Target, the nicotinamide-nucleotide amidohydrolase PncC from Pseudomonadota: MNEPDQVALERLADEVGGLLLLAGERLTTAESCTGGWLSQCITAVSGSSRWFDRGFISYSNEAKTDLLGVDAGTLASHGAVSEATAAAMALGALARSPADWAVAITGIAGPTGGTAAKPVGTVCFAWARAVDGQVSTVTRHFPGDRRAVRAQSVEHALRELLPRVGHRCA

Starting design, a 73-residue minibinder: GEEERRAYIARDRDNIEIVIFSQKKYLEPGSPDYEALESILRRLRAAALDDGAKARQLRGEVLAVLRRRRAAR

The predicted pose of the binder on its target:
């Protein structure tokens, strides 16, 4: 089985937290398909309040607009599961927090909701940095059932923070 | 000013200690990375509380351990 277990996810969050602490930086999260699982892994780490600021769960399109300021035009043009929407979610989270970094996750965990263009397992990510407003995005296609897709999404979001954070330490 | 600078150094030192304790739980006592973190902690505690240069040096050493561990996975 290629999906990470909870211990692996929490260890990864702990590693991300160590880099953020050493950089003197904080993280915010914007979750859709993962439903708060990313934030749960983060807050399972003792002392995470020193590097984790807040998480947003924007599960509906209306919530993405109301909580994170995702433009209705973006949702209409690109859909909720898109790099454009993920970027807007991450930038929205930064704008609504004192955090230095945001990570956003929006995807189709299944078993329903996929299309030919965006099959079940399609997940879009964004990582945004407050200091310069730079955002990077990626689309991944994860195998497995609903739980496996969500677990792999949490892992990917955390793992990709590692090369991004801690740069200020040098 | 000076009060703000000393507060920053103190926060930096606290964060270094938190990271050391957090990461040691994933390491075998006596292993190279465990002993490296122990050595860093001892030197941090021996350093003057307002020695920002030493704190920055030791932070870099902790970061090197974390980067080495990431590369090994």
């Amino acid at each position: 089985m290629n999906e990470p277990d909870q211990v692996a996810l929490e260890r990864l969050a702990d590693e991300v937290g160590g880099l953020l602490l050493l950089a003197g930086e904080r993280l915010t999260t914007a979750e859709s398909c993962t439903g708060g699982w990313l934030s749960q892994c983060i807050t399972a780490v003792s002392g995470s309040s020193r590097w984790f600021d807040r998480g947003f769960i924007s599960y509906s399109n209306e919530a993405k607009t109301d909580l994170l300021g995702v433009d209705a035009g973006t949702l209409a043009s690109h859909g909720a599961v898109s790099e454009a929407t993920a970027a807007a979610m991450a930038l929205g989270a930064l704008a609504r927090s004192p955090a230095d970094w945001a990570v956003a996750i929006t995807g189709i965990a299944g078993p329903t909701g996929g299309t030919a263009a965006k099959p079940v397992g399609t997940v879009c990510f964004a990582w945004a940095r407050a200091v310069d407003g730079q955002v990077s995005t990626v689309t991944r296609h994860f195998p497995g059932d609903r739980r496996a897709v969500r677990a792999q999404s949490v892992e990917h979001a955390l793992r990709e923070l590692l090369p991004r954070v801690g740069h200020r330490c040098a | 000013g000076e009060e703000e600078r000393r507060a920053y150094i103190a926060r930096d030192r606290d964060n270094i200690e938190i990271v050391i304790f957090s990461q040691k739980k994933y390491l075998e006592p006596g292993s190279p990375d465990y002993e490296a973190l122990e050595s860093i902690l001892r030197r941090l505690r021996a350093a003057a509380l307002d020695d920002g240069a030493k704190a920055r040096q030791l932070r870099g050493e902790v970061l090197a351990v974390l980067r080495r561990r990431r590369a090994a996975r």

The site on PncC is largely helical. It runs from a charged patch (Arg11, Asp14, Glu15), past Gly18, to a hydrophobic patch (Leu19, Leu21, Leu22), with Arg50 and the C-terminal stretch around Leu162 and Cys169 alongside.

The starting binder meets this surface with helices 1 and 3. On helix 1, Val19 covers target Gly18, Leu21 and Leu22, while Ser22, Lys25 and Tyr26 engage target Asp14. On helix 3, Arg59, Val62 and Leu63 gather around target Leu22, and Leu66 rests on target Leu19.

All structures and outcomes here are computed predictions, with no laboratory measurement behind them. Each round makes substitutions in the template, the best design so far, and is judged against it.

## Round 1: Arg73Asn

The Arg73Asn change seems to do nothing to predicted binding. Arg73, in the loop that ends the binder, forms a salt bridge with target Glu15. The shorter, neutral asparagine gives this up and only grazes target Arg11. A salt bridge at a chain end may be worth little, since such residues tend to be mobile and well solvated. The starting design remains the template.

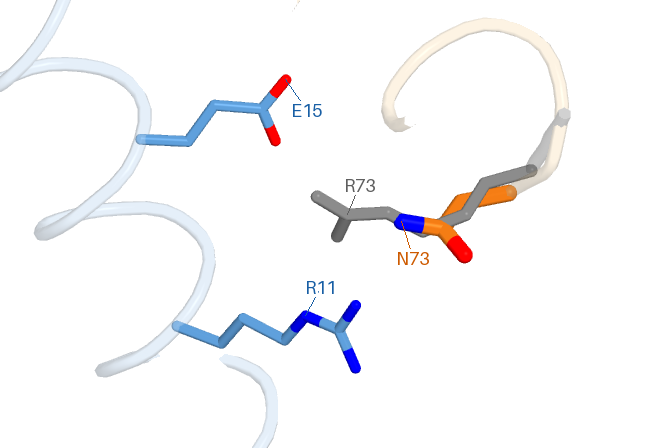
Arg73Asn, with the old side chain in gray, the new one in orange, and target Arg11 and Glu15 in blue. These views use one predicted model apiece and draw its polar contacts as dashes; the discussion ignores those that don't recur across predictions.

## Round 2: Val19Phe and Arg70Asn

If the binder acquires Val19Phe and Arg70Asn, the complex is expected to be less stable. In the template, Val19 lies over target Gly18, Leu21 and Leu22, and Arg70 on helix 3 touches target Leu162 and hydrogen-bonds to its backbone. The variant cannot be placed reliably on the target, so there are no new contacts to read. A phenyl ring may be too large for the space over Gly18, but the two effects cannot be separated. Neither substitution is kept.

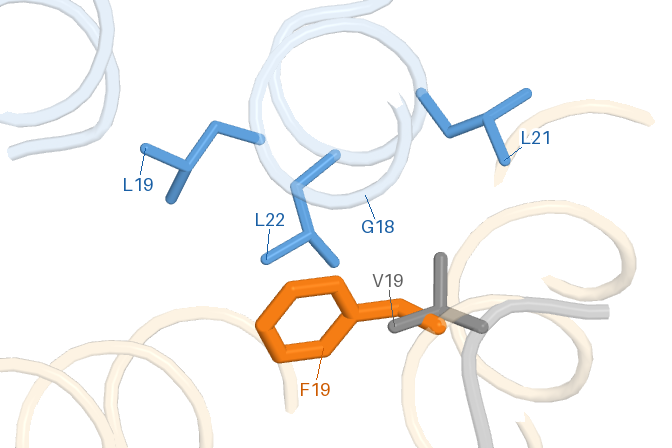
Val19Phe beside target Gly18, Leu19, Leu21 and Leu22.

## Round 3: Leu66Ile

The modelled effect of Leu66Ile on binding is neutral. Either isomer rests against target Leu19 from helix 3, so the hydrophobic contact survives the change in branching. Nearby, binder Arg70 loses its hydrogen bond to the backbone of target Leu162, at no evident net cost. The template is unchanged.

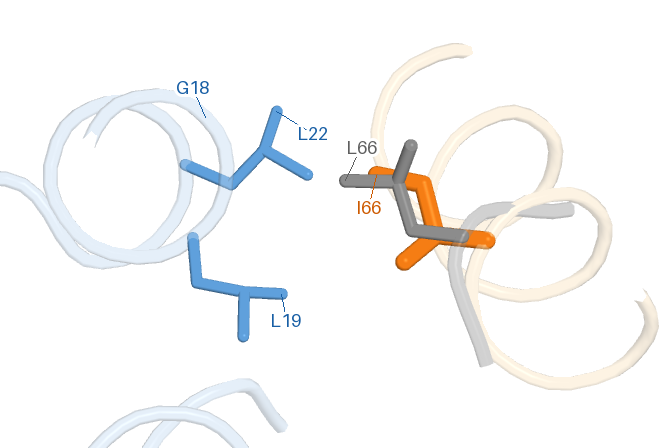
Leu66Ile with target Gly18, Leu19 and Leu22.

## Round 4: Arg73Tyr

Set against the template, the Arg73Tyr variant is indistinguishable in predicted binding. Tyrosine replaces the salt bridge to target Glu15 with a hydrogen bond, and leans on both Glu15 and target Leu162. Arginine, asparagine and tyrosine fare alike despite their different contacts, which suggests that this terminal position contributes little. Arg73 stays.

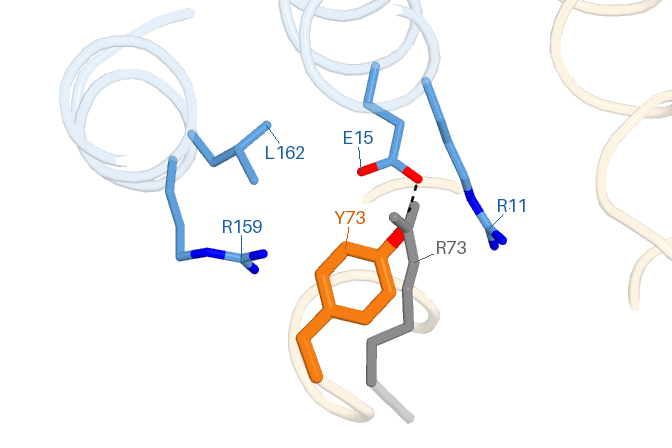
Arg73Tyr among target Arg11, Glu15, Arg159 and Leu162.

## Round 5: Arg70Ala

With Arg70Ala applied, predicted binding is greatly enhanced. Alanine still touches target Leu162, although its methyl group cannot make arginine's hydrogen bond to that backbone.

Contacts shift well beyond position 70. Binder Gln23 gains hydrogen bonds to the side chain and backbone of target Asp14, and binder Tyr26 reaches target Glu10. Meanwhile, binder Lys25 and Tyr26 lose their polar links to Asp14, and binder Leu63 leaves target Cys169. One reading is that the long arginine crowds this end of the interface, and that a small residue well suited to helices lets the binder settle better. This variant becomes the template.

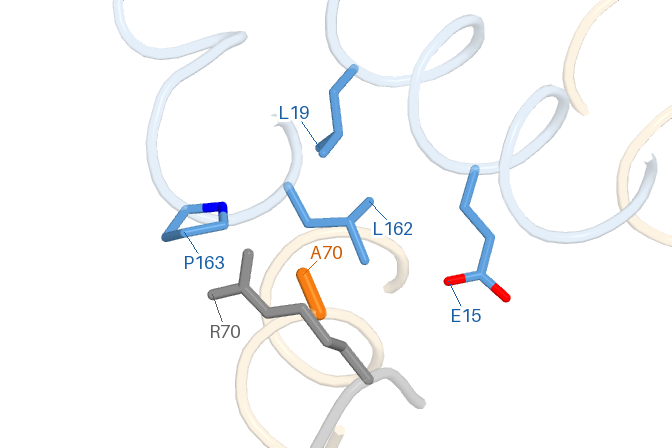
Arg70Ala facing target Glu15, Leu19, Leu162 and Pro163.

## Round 6: Arg67Leu

Once Arg67Leu is in the sequence, computed affinity is much lower. Arg67, on helix 3, donates a hydrogen bond to the backbone of target Gly166, whereas leucine can only lie against that residue. On helix 1, Lys25 and Tyr26 recover their polar links to target Asp14, Gln23 loses its bond to that side chain, and Asn15 slips off target Leu21. This partly undoes the previous rearrangement, so Arg67 may help hold the present template in position. The arginine is retained.

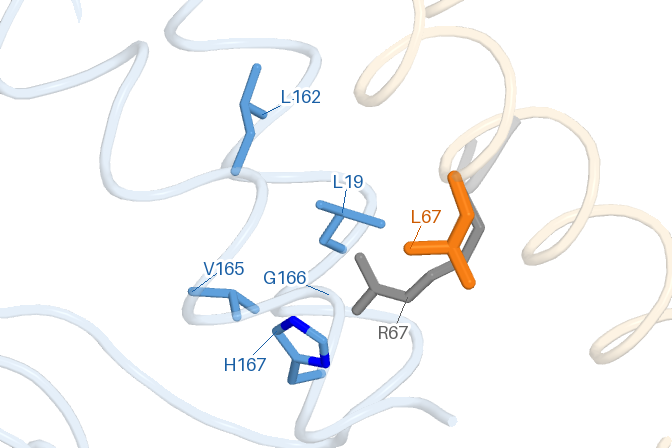
Arg67Leu near target Leu19, Leu162, Val165, Gly166 and His167.

## Round 7: Val19Trp

The Val19Trp change seems to hurt predicted binding severely. Valine fits against target Gly18, Leu21 and Leu22, but with tryptophan no trustworthy arrangement of the complex emerges. Because glycine has no side chain, a partner helix can approach it closely, and a bulky indole probably prevents that approach. The result also makes phenylalanine a more likely culprit in round 2. The template keeps Val19.

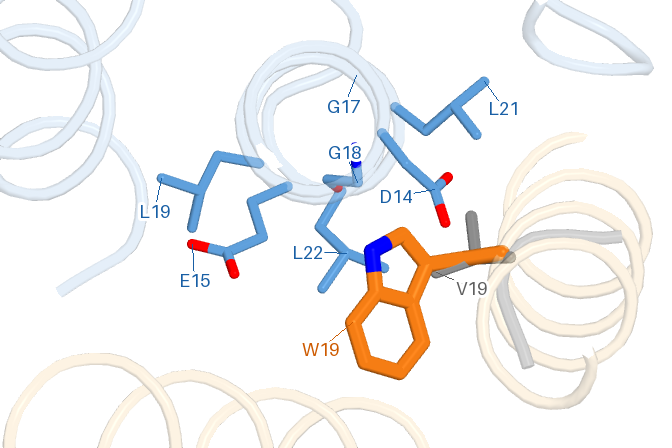
Val19Trp and the target helix from Asp14 to Leu22, including Gly18.

## Round 8: Leu66Ile

If the current template acquires Leu66Ile, the complex is predicted to be more stable. Leu66 now contacts target Gly18 and Leu19, and isoleucine extends that footprint to target Glu15. Binder Arg67 gains a hydrogen bond to the backbone of target Leu162, while binder Arg69 pairs with target Asp14 and touches Glu15. Binder Arg73 loses contact with target Leu12.

The same substitution is neutral in round 3, and the two backgrounds differ only by Arg70Ala. Isoleucine's branch close to the backbone may pay off only once helix 3 has resettled. Leu66Ile is carried forward.

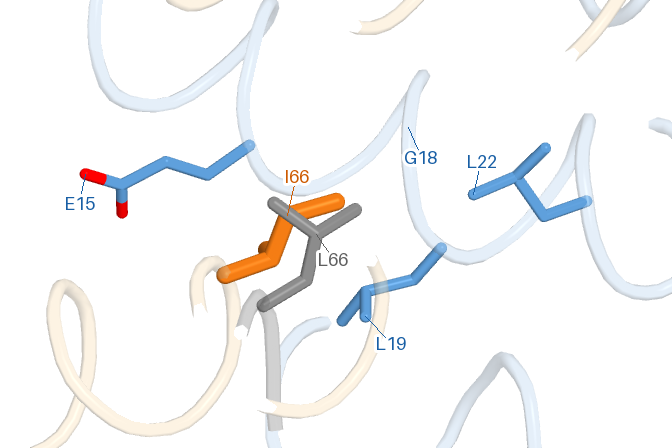
Leu66Ile against target Glu15, Gly18, Leu19 and Leu22.

## Round 9: Arg67Leu

The computed effect of Arg67Leu on binding is detrimental in this template too. Here Arg67 lies along target Leu19 and hydrogen-bonds to target His167 and to the backbones of Leu162 and Val165. Leucine preserves only the Leu19 contact. Binder Leu63 also trades target Leu19 and Leu22 for Cys169, and binder Asn15 loses its hydrogen bond to target Arg50. Hydrophobic contact apparently fails to repay the lost polar bonds in this setting, and the template stands.

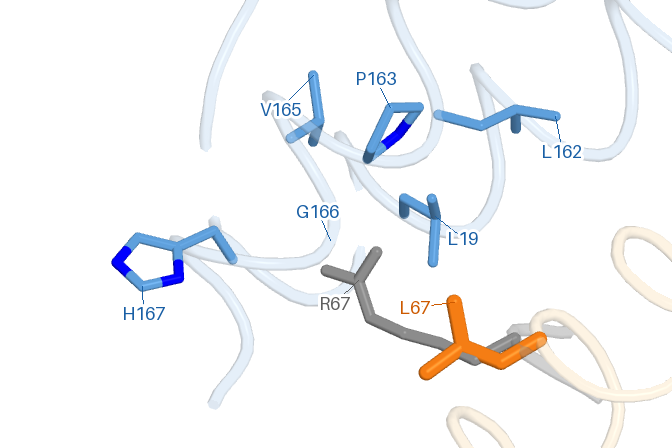
Arg67Leu with target Leu19, Leu162, Pro163, Val165, Gly166 and His167.

## Round 10: Tyr26Arg and Leu63Ala

Compared with the template, the variant carrying Tyr26Arg and Leu63Ala is superior in modelled binding. On helix 1, Arg26 keeps tyrosine's contacts with target Glu10, Arg11 and Asp14, and its positive charge adds a salt bridge to Asp14. On helix 3, Ala63 only brushes target Leu19 and Leu22, where leucine sits snugly.

Elsewhere, binder Ile18 gains contact with target Leu21, and binder Arg73 with target Arg11. Binder Arg69 lets go of target Asp14 and Glu15, and binder Asn15 of target Arg50. The gain could come from the new charge pair, from reduced bulk at position 63, or from both. Both substitutions enter the template.

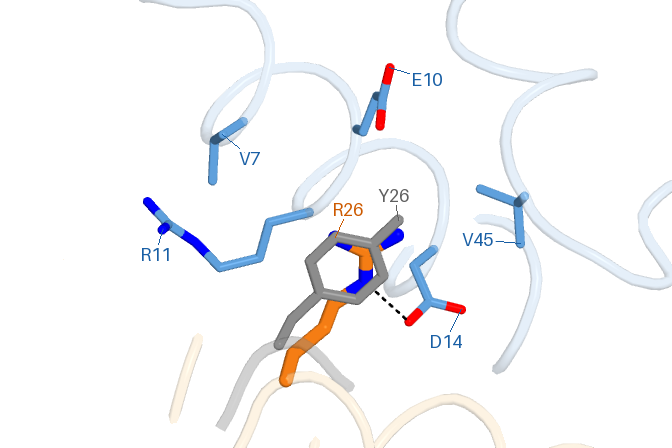
Tyr26Arg near target Val7, Glu10, Arg11, Asp14 and Val45.

## Round 11: Asp12Leu and Arg67Leu

With Asp12Leu and Arg67Leu applied, binding is expected to be enhanced. Position 12 on helix 1 only skims target Leu22, whether it holds aspartate or leucine. Leu67 gives up arginine's hydrogen bonds to the backbones of target Leu162 and Val165, and nestles against target Leu19 and Leu162. Binder Asn15 now bonds to the backbone of target Leu21, binder Ile16 meets target Leu22, and binder Arg59 meets target Cys169. In exchange, binder Ile18 leaves Leu21 and binder Gln23 releases target Asp14.

Arg67Leu alone is unfavorable in rounds 6 and 9, so the contrast needs care. The smaller Ala63, one helical turn away, may let leucine fit differently. Alternatively, removing a charge near the hydrophobic patch through Asp12Leu may outweigh a continuing cost at position 67. Neither substitution can be credited alone, and both are carried forward.

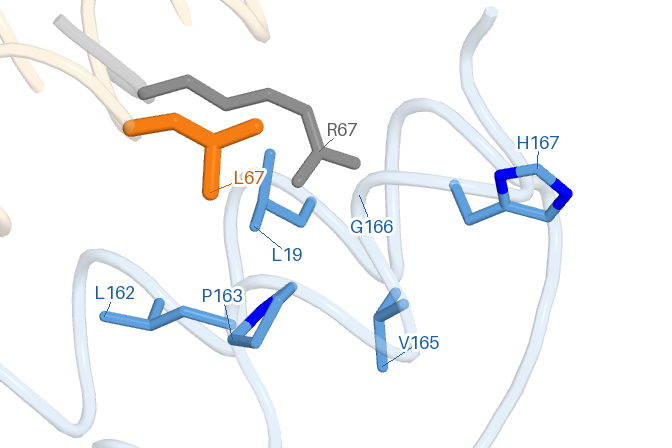
Arg67Leu alongside target Leu19 and residues of the Leu162 to His167 stretch.

## Round 12: Arg26Gln and Arg59Phe

Once Arg26Gln and Arg59Phe are in the sequence, predicted affinity is far lower. Gln26 hydrogen-bonds to target Arg11 and Asp14 but has no charge for the salt bridge. On helix 3, Phe59 retains contact with target Leu22 and Cys169, yet cannot reproduce arginine's hydrogen bonds to the backbones of Cys169 and Ala170. Binder Ile16 loses Leu22, while binder Leu67 picks up target Gly166. Polar anchoring plausibly weakens at both ends of the site, though each substitution's share is unknown. Both are dropped.

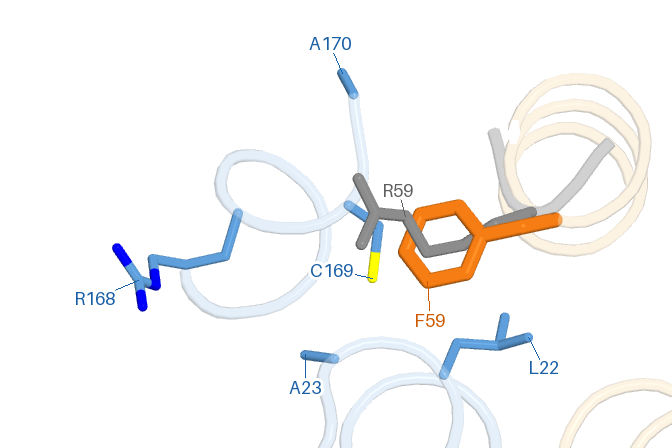
Arg59Phe next to target Leu22, Ala23, Arg168, Cys169 and Ala170.

## Round 13: Arg26His and Ile66Lys

Together, Arg26His and Ile66Lys seem to hurt modelled binding badly. The shorter histidine loses arginine's hold on target Arg11 and Asp14 and finds no lasting replacement. Lys66 still lies over target Glu15, Gly18 and Leu19, and adds a salt bridge to Glu15. Binder Ile16, Ser22 and Arg73 lose links to target Leu22, Asp14 and Arg11, respectively. The new salt bridge may not repay the cost of partly burying a charge, and the looser grip on Asp14 could matter as much. The template is unchanged.

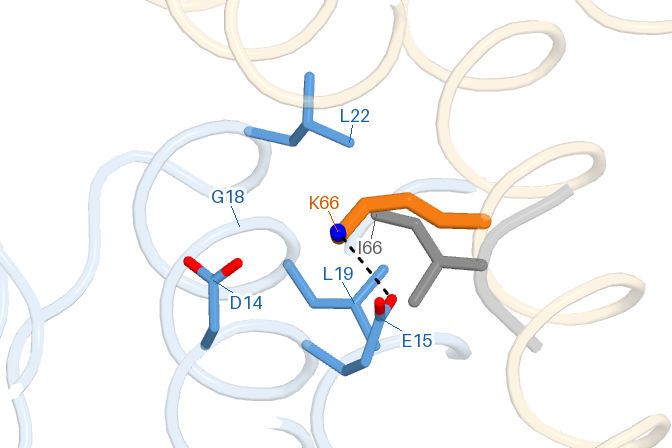
Ile66Lys over target Asp14, Glu15, Gly18, Leu19 and Leu22.

## Round 14: Arg26Tyr and Leu49Arg

The predicted effect of Arg26Tyr with Leu49Arg on binding is neutral. Tyrosine keeps contact with target Arg11 and Asp14, offering a hydrogen bond in place of the salt bridge. Binder Lys25 takes over the charge pairing with Asp14, and binder Gln23 bonds to its backbone. Position 49, in a binder loop, has no persistent contact with the target in either form.

Neighboring residues thus appear able to cover for Arg26, which cautions against assigning it the whole gain in round 10. Neither substitution is adopted.

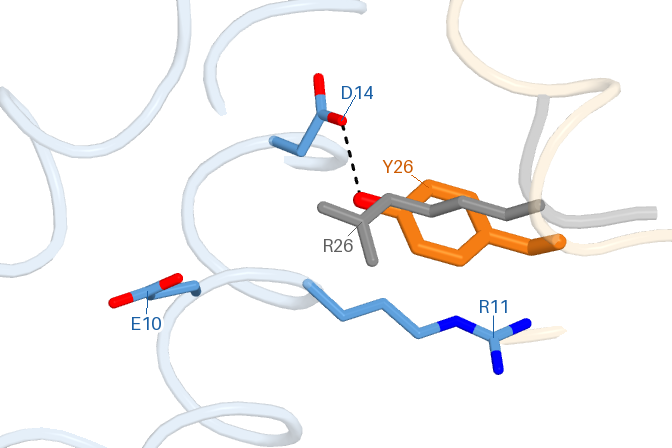
Arg26Tyr with target Glu10, Arg11 and Asp14.

## Round 15: Val62Leu

Set beside the template, the Val62Leu variant shows about the same computed binding. Both side chains reach from helix 3 to target Leu22, and the only contact lost is between binder Ile66 and target Gly18. Position 62 seems to have room for an extra carbon without profiting from it. Val62 stays.

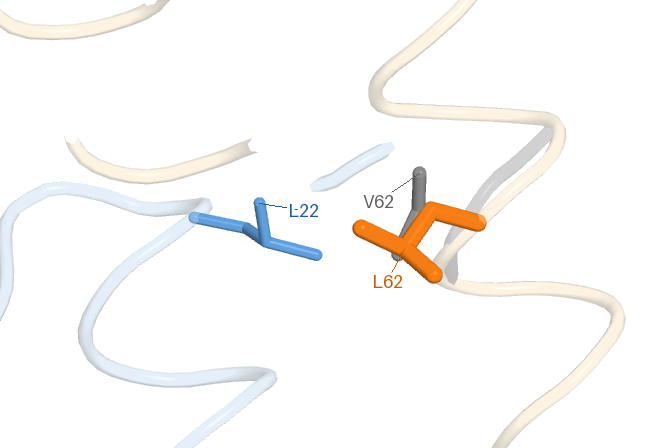
Val62Leu beside target Leu22.

## Round 16: Val19Ser

With Val19Ser applied, binding is predicted to be maintained. Serine still touches target Leu21 and Leu22, and it hydrogen-bonds to the backbone of target Gly18. Around it, binder Asn15 moves from Leu21 to Leu22, and binder Ile18 gains Leu21. Binder Gln23 bonds to the backbone of target Asp14 as binder Ser22 loses its bond to that residue. A small polar side chain appears acceptable here, perhaps because its hydroxyl finds a partner. With no net gain, the template keeps valine.

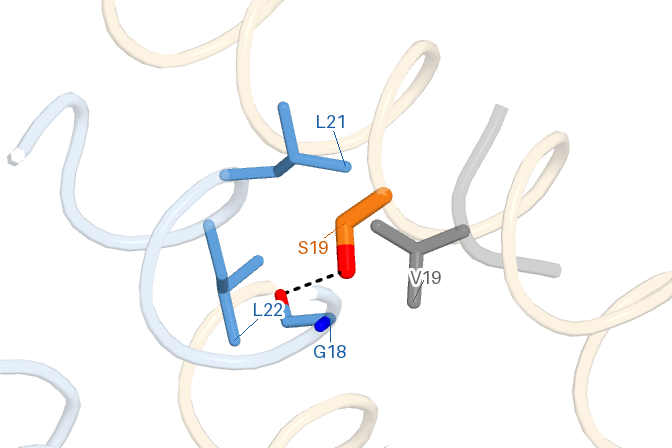
Val19Ser facing target Gly18, Leu21 and Leu22.

## Round 17: Val19Ile

Once Val19Ile is in the sequence, expected affinity is lower. Isoleucine touches target Gly18, Leu21 and Leu22 just as valine does, but its neighbors on helix 1 suffer. Asn15 no longer rests on target Leu21, Ile16 leaves target Leu22, and Ser22 loses its hydrogen bond to target Asp14. Even one added carbon may prop the helix away from the target, a size limit consistent with the serine, phenylalanine and tryptophan variants. Valine is retained.

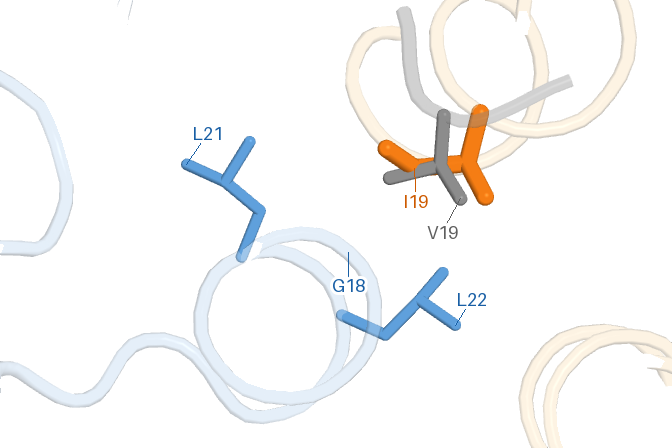
Val19Ile against target Gly18, Leu21 and Leu22.

## The best design

The template from round 11 ranks highest, carrying Asp12Leu, Tyr26Arg, Leu63Ala, Leu66Ile, Arg67Leu and Arg70Ala. Its interface is modelled with confidence, and its predicted binding is far better than that of the starting design.

Its sequence: GEEERRAYIARLRDNIEIVIFSQKKRLEPGSPDYEALESILRRLRAAALDDGAKARQLRGEVAAVILRRAAAR

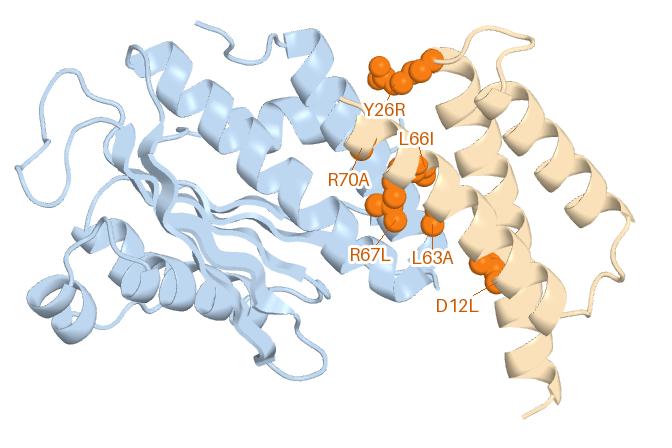
The whole final complex, with the target in pale blue, the binder in pale orange, and side chains that differ from the start as orange spheres.

## What this target wants

The predictions favor a binder whose helices can lie close to the target. Binder position 19, over target Gly18, needs a small side chain such as valine or serine, and every variant with something larger there fares worse. At binder position 70, near target Arg159 and Leu162, alanine is strongly preferred to arginine.

The target's leucines are best met with aliphatic side chains: binder Ile66 on Leu19 once Ala70 is present, and valine or leucine at position 62 on Leu22. Position 67 calls for caution, because leucine appears in an improved design only alongside Ala63 and Leu12, and arginine is preferred in the earlier templates.

At the edges, the predictions favor polar anchors. Arginine or tyrosine at binder position 26 serves target Asp14, and binder Arg59 bonds to the target's C-terminal backbone. The pairings of Gln26 with Phe59 and of His26 with Lys66 are best avoided, while terminal position 73 accepts every residue tried. Across this surface, a close fit appears to count for more than an added hydrogen bond or salt bridge.